# Design review of a minibinder against a Neiella HPF/RaiA protein

The target is the HPF/RaiA family ribosome-associated protein from Neiella.

Target sequence: MLIVLQSAGAPLTPSLEDYIRRRINFSLARFSNEVRKIKVRVSDTAGAGGSYVKRCLIKVSLKNNADVTIEDVQDKAVLAVDRAAHRAKKTLLRRLTQRRRKNRFQGSRFSHSAA

Starting binder: METLDELIERLKELFEELKKTGKVSKELEEVMDKIEDLFDENGPDDVLMVFEIVDGFARFRLNVGDMIIIFSFKIQ

In silico complex, binder last:
Amino acid sequence: MLIVLQSAGAPLTPSLEDYIRRRINFSLARFSNEVRKIKVRVSDTAGAGGSYVKRCLIKVSLKNNADVTIEDVQDKAVLAVDRAAHRAKKTLLRRLTQRRRKNRFQGSRFSHSAA
Amino acid sequence: METLDELIERLKELFEELKKTGKVSKELEEVMDKIEDLFDENGPDDVLMVFEIVDGFARFRLNVGDMIIIFSFKIQ
Repeated sequence: MLIVLQSAGAPLTPSLEDYIRRRINFSLARFSNEVRKIKVRVSDTAGAGGSYVKRCLIKVSLKNNADVTIEDVQDKAVLAVDRAAHRAKKTLLRRLTQRRRKNRFQGSRFSHSAA
Repeated sequence: METLDELIERLKELFEELKKTGKVSKELEEVMDKIEDLFDENGPDDVLMVFEIVDGFARFRLNVGDMIIIFSFKIQ
């Protein structure tokens, strides 16, 4: 499964990078057959009162479905990653387990998507 | 379709331009997207690509199984 990490202005320390990789695999690797890539962007953003908070954006590119985009903002990067990964998992469960198992009538509509 | 070796050589050239200009070009983004495309469906399970620019330093890393490719440099 391809994971892409990006940051501008907020350092990806080795510990944070390793944490993101493990958390994404723990939450999302079960969907790897449906997933083209997972892009995670961590950045600083302005919070109430002028202090900075951490934003985590997770974009899951799917082979045969629209992308899933989750954004979470917390006072700590690890917490923003945790919450975004959890919400992405819940969204993917709803999108993938419910729809694919029942698409007998729409089989031909997938003929030109994902290999 | 370009091979990984060809894409990495082009990436090196584009990183020299980034080092000199401080700008992430459209072609640099396109080359990184092509590298991603090599691994997004049929690659090994253990692929990680990192690209960051922080405090005037740029870092790129590509892990594919046991293979690691790293570029790190100060932007002028």

All structures and outcomes here are model predictions, untested by experiment.

## 1. Glu36Asp + Phe51Ile

This mutant is predicted to bind more weakly than the starting binder, which serves as the reference until a mutant improves on it. In the reference, Glu36 on helix 2 lies against target Leu2 and Val4 and forms a salt bridge with Lys37, while Phe51 on strand 1 makes a backbone hydrogen bond to target Leu5. The mutant cannot be placed reliably on the target. Aspartate may be too short to cover the two hydrophobic residues, but either change could be responsible.

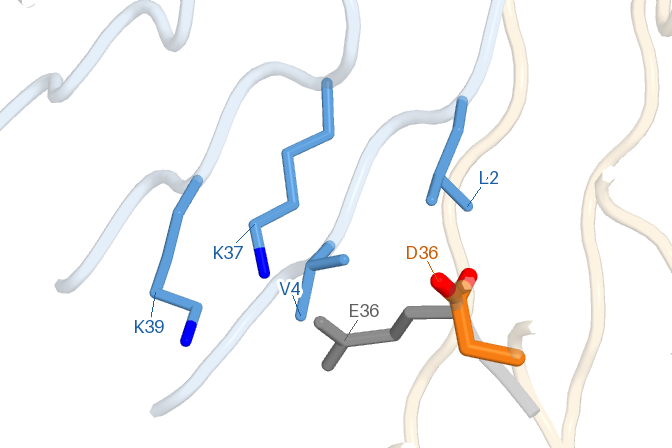
Glu36Asp laid onto the reference pose near target Leu2, Val4, Lys37 and Lys39, with the old side chain gray, the new one orange and target residues blue. Each close-up shows one of several predicted models, with close polar atoms joined by dashes; the description keeps to bonds found in a majority of the models.

## 2. Arg61Ile

Arg61Ile is predicted to destabilize the complex. Arg61, on the binder's strand 2, forms a salt bridge with Glu17 on a target helix. Isoleucine has neither the charge nor the reach for this, which may be why the model finds no convincing binding mode.

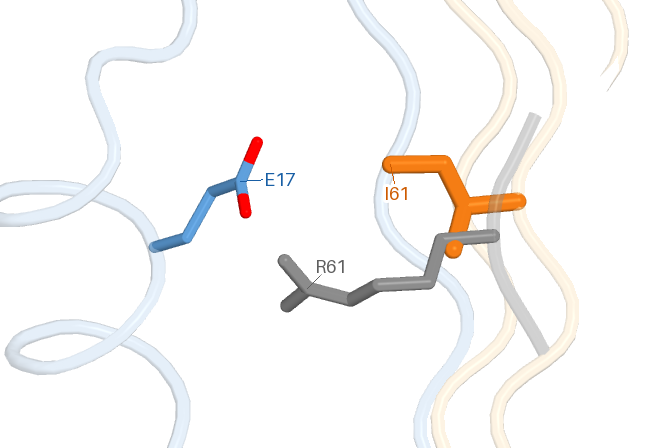
Arg61Ile beside target Glu17.

## 3. Pro44Glu

Pro44Glu is predicted to be neutral, and the reference stays. Pro44 sits in a binder loop and only grazes target Met1, so there is probably little contact to lose. The mutant's placement is uncertain, leaving the glutamate's contacts unknown.

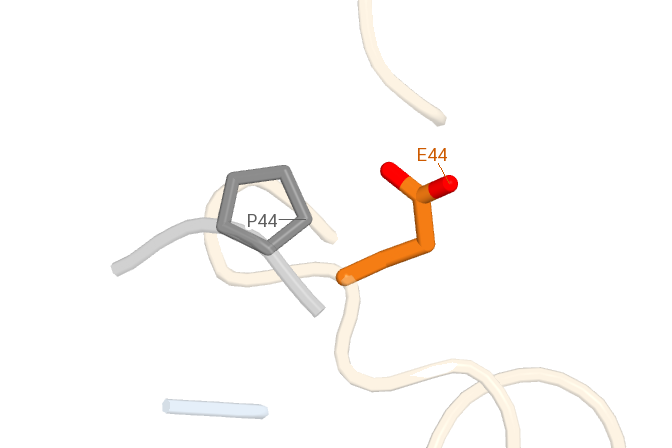
Pro44Glu, with no target residue near enough to draw.

## 4. Leu48Arg

By the model, Leu48Arg is less likely to bind. Leu48 on the binder's strand 1 rests on target Ile3 and Leu5. No reliable complex emerges with arginine, plausibly because its charged group is costly to bury against these nonpolar side chains.

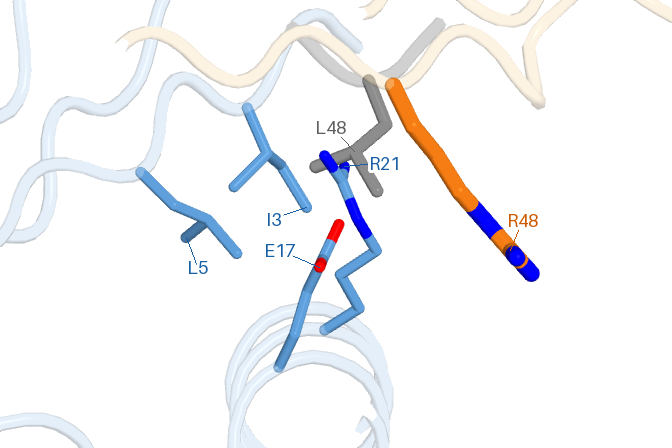
Leu48Arg with target Ile3, Leu5, Glu17 and Arg21.

## 5. Phe39Ile + Met49Phe

Together these changes are predicted to be damaging. Binder Phe39 on helix 2 has no lasting target contact, whereas Met49 on strand 1 pairs its backbone with target Ile3 and Leu5. The mutant's binding mode is unresolved. A rigid ring at 49 might crowd the paired strands, or isoleucine at 39 might disturb the binder's own packing.

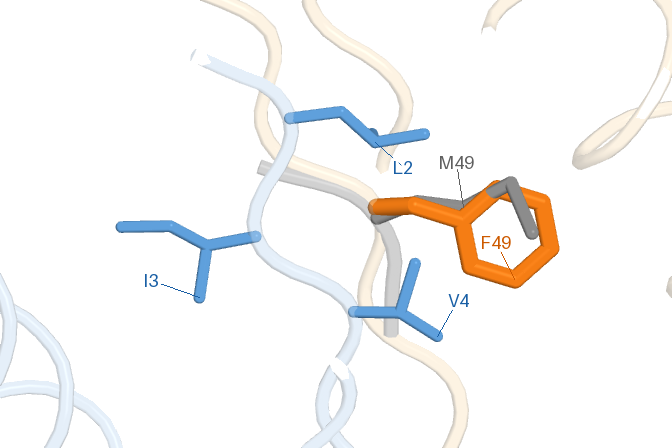
Met49Phe beside target Leu2, Ile3 and Val4.

## 6. Leu48Pro

Leu48Pro is predicted to be deleterious. It removes the leucine that covers target Ile3 and Leu5, and the model cannot settle on a complex. Proline also lacks an amide hydrogen and fits poorly in a β-strand, so it could distort the pairing made by binder Val47 and Met49 on either side.

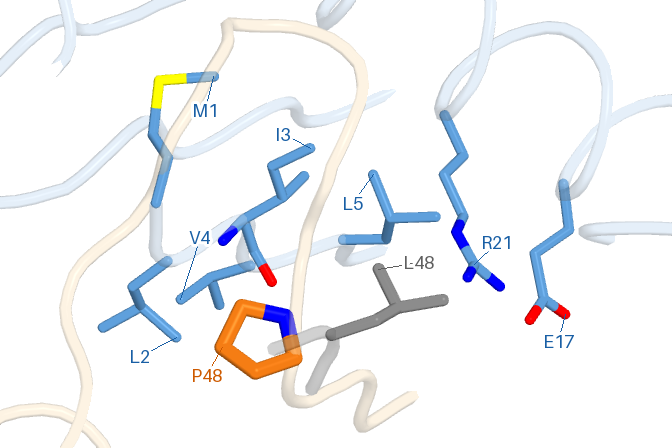
Leu48Pro laid onto the reference pose, with target Met1 through Leu5, Glu17 and Arg21.

## 7. Val54Ala

Val54Ala is predicted to bind more tightly and becomes the reference. This strand 1 position touches Pro11 in a target loop both before and after the change. A methyl group may fit beside the loop more easily than branched valine, though the contacts alone do not explain the gain.

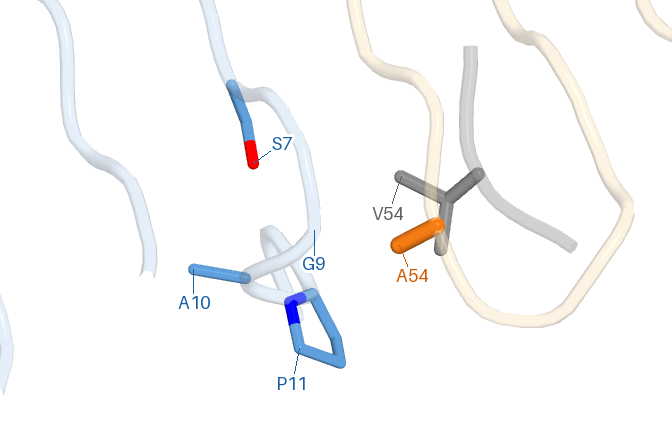
Val54Ala with target Ser7, Gly9, Ala10 and Pro11.

## 8. Phe51Leu

Phe51Leu is predicted to be tolerated, but brings no gain and is not kept. Both residues make backbone hydrogen bonds to target Leu5 and Ser7. The position appears to contribute through its main chain, with no need for an aromatic ring.

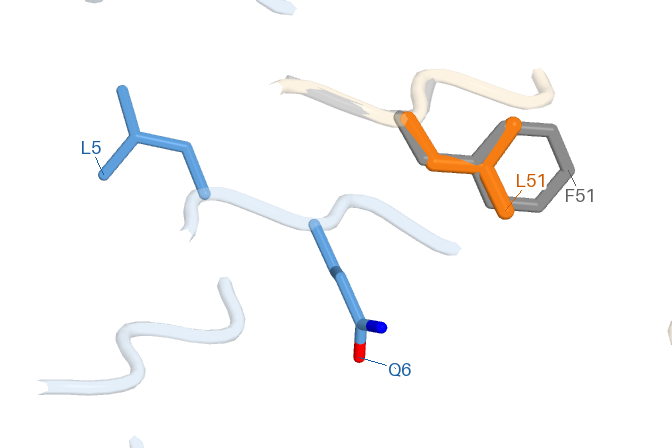
Phe51Leu beside target Leu5 and Gln6.

## 9. Val50Ser

Val50Ser is predicted to destabilize the complex severely. Val50, midway along the binder's strand 1, sits against target Leu5, and the mutant has no dependable placement. Small, polar serine probably gives up this hydrophobic contact, along with valine's strong preference for strand geometry.

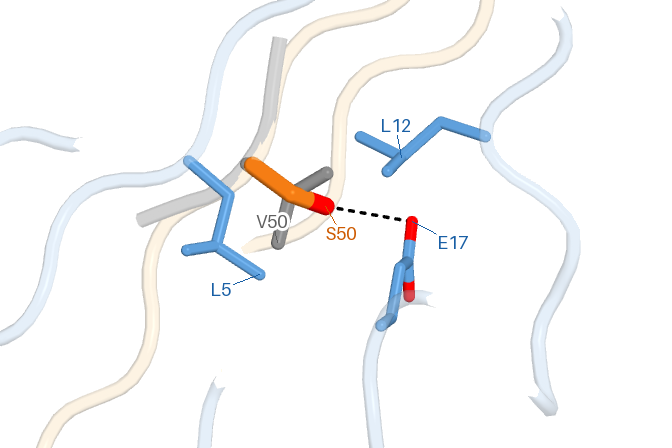
Val50Ser with target Leu5, Leu12 and Glu17.

## 10. Met49Tyr

This mutant is predicted to bind far more weakly. In the reference, binder Met49 pairs with the backbone of target Ile3 and Leu5 and lays its side chain on Val4. Tyrosine yields no trustworthy complex, suggesting that a rigid ring cannot fit where flexible methionine does.

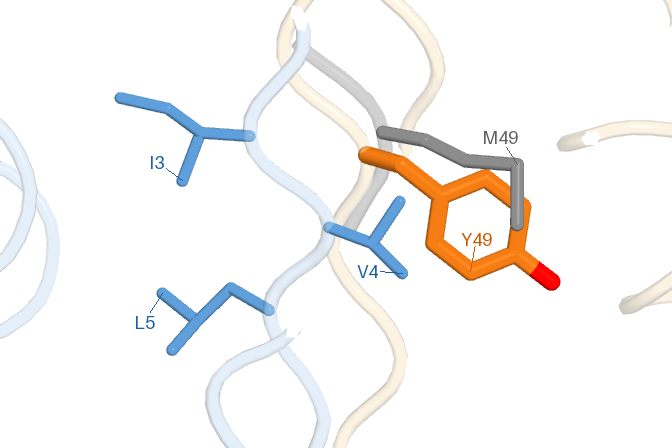
Met49Tyr beside target Ile3, Val4 and Leu5.

## 11. Arg59Asp + Arg61Lys

The double change is predicted to be highly damaging. Both strand 2 arginines form salt bridges with target Glu17, and Arg59 also hydrogen-bonds to the backbone of target Leu12. The mutant's contacts cannot be assigned. Aspartate may repel Glu17, while lysine keeps its charge but offers fewer hydrogen-bonding options; their separate effects are unknown.

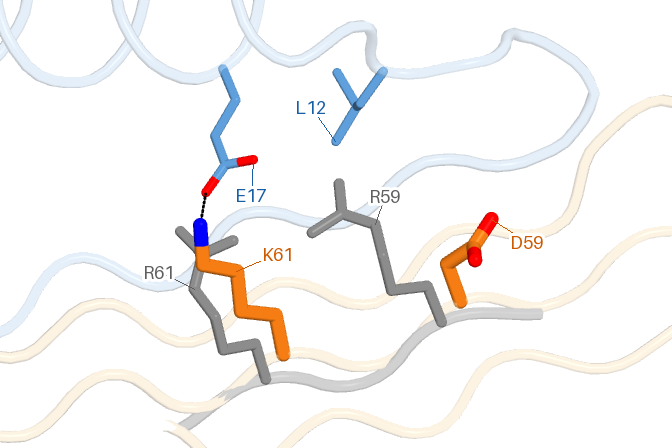
Arg59Asp + Arg61Lys with target Leu12 and Glu17.

## 12. Met49His

Met49His is much less likely to bind, by the model. The methionine that covers target Val4 is gone, and the complex is again poorly defined. Histidine is smaller than tyrosine yet also fares badly, which points to a need for a flexible, nonpolar chain at binder position 49.

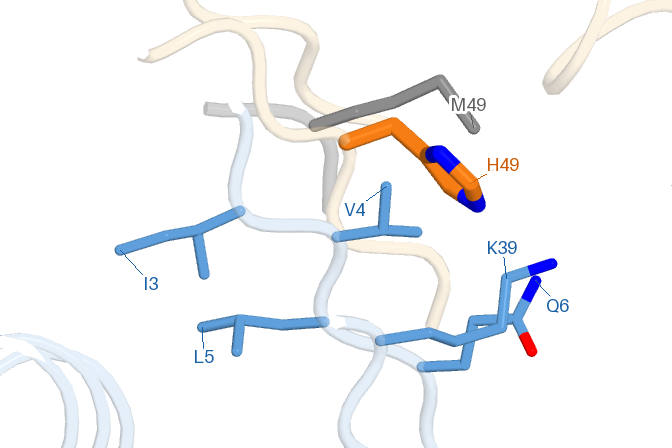
Met49His laid onto the reference pose, with target Ile3, Val4, Leu5, Gln6 and Lys39.

## 13. Leu48Phe + Ile53His

This pair is predicted to be neutral and is not carried forward. Binder Phe48 keeps leucine's contacts with target Ile3 and Leu5 and extends to Glu17 and Arg21. His53, further along strand 1, preserves the backbone bonds to target Ser7 and Gly9. Elsewhere, binder Arg61 gains a salt bridge with target Asp18, while binder Arg59 loses its bond to target Leu12. Gains and losses may cancel.

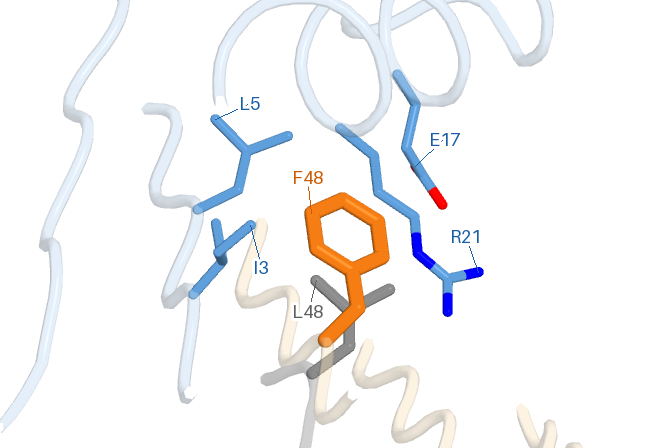
Leu48Phe with target Ile3, Leu5, Glu17 and Arg21.

## 14. Glu36Met + Glu52Ser

These changes are predicted to stabilize the complex greatly, and both enter the reference. Binder Glu36 touches target Val4 and forms salt bridges with Lys37 and Lys39; methionine gives up those bridges and covers both Leu2 and Val4. On strand 1, Glu52 lies against target Ser7, Pro11 and Leu12 and bonds to the Leu12 backbone, whereas serine simply hydrogen-bonds to Ser7.

Binder Glu29 also gains a hydrogen bond to target Gln6, and binder Asp37 a salt bridge with target Lys37, while binder Arg59 lets go of target Leu12 and Glu17. Better hydrophobic coverage at 36 and a more compact fit at 52 are both plausible causes, and neither is isolated.

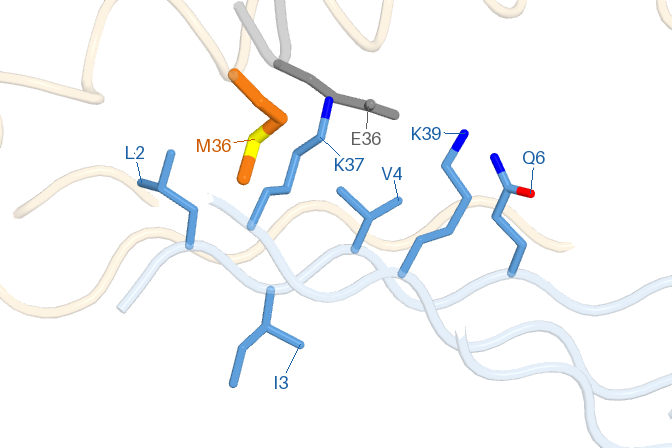
Glu36Met with target Leu2, Ile3, Val4, Gln6, Lys37 and Lys39.

## 15. Ile53Val

Predicted binding is essentially unchanged by Ile53Val, so isoleucine stays. The backbone bonds to target Ser7 and Gly9 persist. Both side chains are β-branched and suit a strand, and the extra carbon seems to add little.

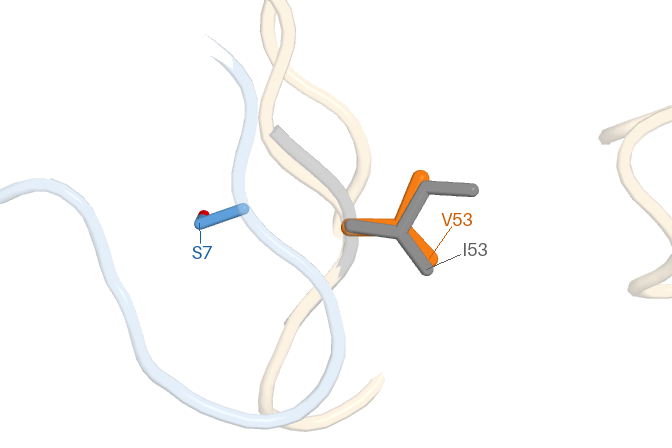
Ile53Val beside target Ser7.

## 16. Asp40Tyr

Asp40Tyr is predicted to be advantageous and joins the reference. On helix 2, aspartate rests only against target Arg36, while tyrosine reaches both Arg36 and Lys63. Its ring probably offers a broader surface to these long, basic side chains. Binder Asp46 also gains a hydrogen bond to the backbone of target Met1.

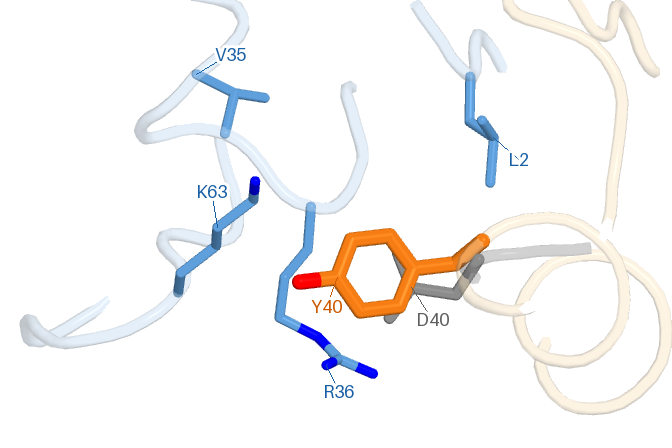
Asp40Tyr with target Leu2, Val35, Arg36 and Lys63.

## 17. Glu29Arg

Weaker binding is predicted for Glu29Arg, and the reference stands. Glu29 on helix 2 hydrogen-bonds to target Gln6 and forms a salt bridge with target Arg41. Arginine makes no persistent contact, as might be expected for a positive charge facing a basic surface.

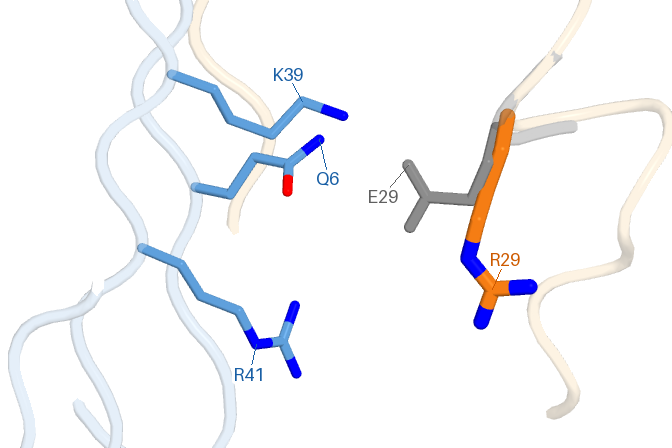
Glu29Arg with target Gln6, Lys39 and Arg41.

## 18. Pro44Glu

On the current reference, Pro44Glu is predicted to be beneficial and is kept. The loop proline has no stable target contact, glutamate only brushes target Leu2, and binder Asp46 loses its bond to target Met1. These contacts do not account for the gain. The same change is neutral in the starting binder, so its effect seems to depend on the rest of the sequence.

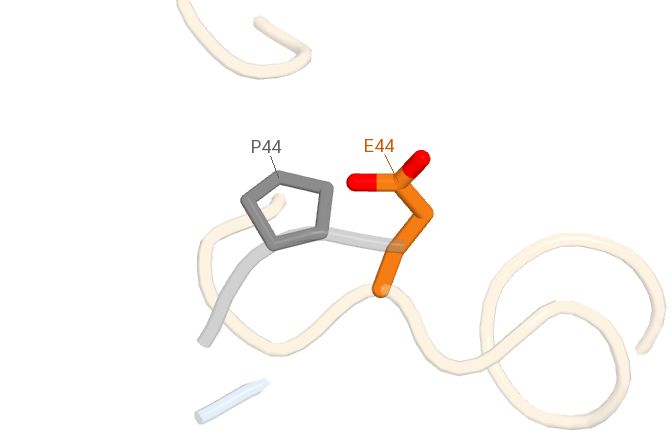
Pro44Glu, with no target residue within drawing range.

## The resulting design

The best design carries Glu36Met + Asp40Tyr + Pro44Glu + Glu52Ser + Val54Ala. It is predicted to bind far more tightly than the starting binder, and its interface is modelled with confidence.

Final binder: METLDELIERLKELFEELKKTGKVSKELEEVMDKIMDLFYENGEDDVLMVFSIADGFARFRLNVGDMIIIFSFKIQ

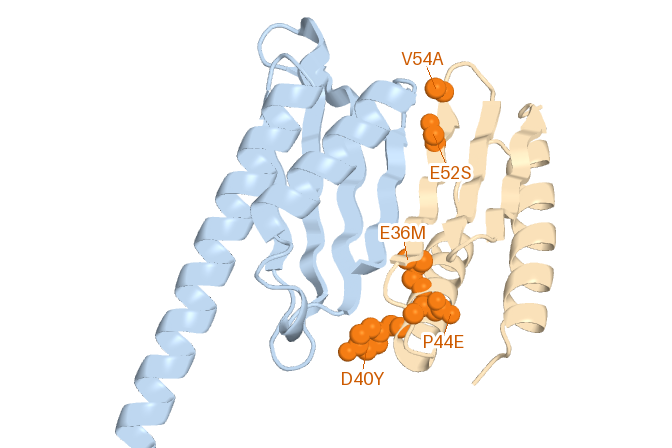
The final complex, with the target pale blue, the binder pale orange and side chains that differ from the start as orange spheres.

## What this target wants from a binder

The predictions favor a binder that pairs with the target's N-terminal strand, using the backbone of positions 45, 47, 49, 51 and 53 to follow target Met1 through Gly9. Nonpolar side chains at 47 to 50 cover target Leu2 through Leu5, with flexible Met49 and β-branched Val50 especially sensitive to replacement. Positions 51 and 53 accept conservative changes, and alanine is preferred to valine at 54, beside target Ala10 and Pro11.

On helix 2, the favored design sets acidic residues at 29, 33, 37 and 41 against target Arg36, Lys37, Lys39 and Arg41, and an aromatic ring at 40 against target Arg36 and Lys63. Binder Met36 and Ser52 are favored as a pair, and Arg61 is worth keeping opposite target Glu17.

The predictions argue against arginine or proline at binder position 48, rings at 49, serine at 50, a positive charge at 29 and loss of the charge at 61.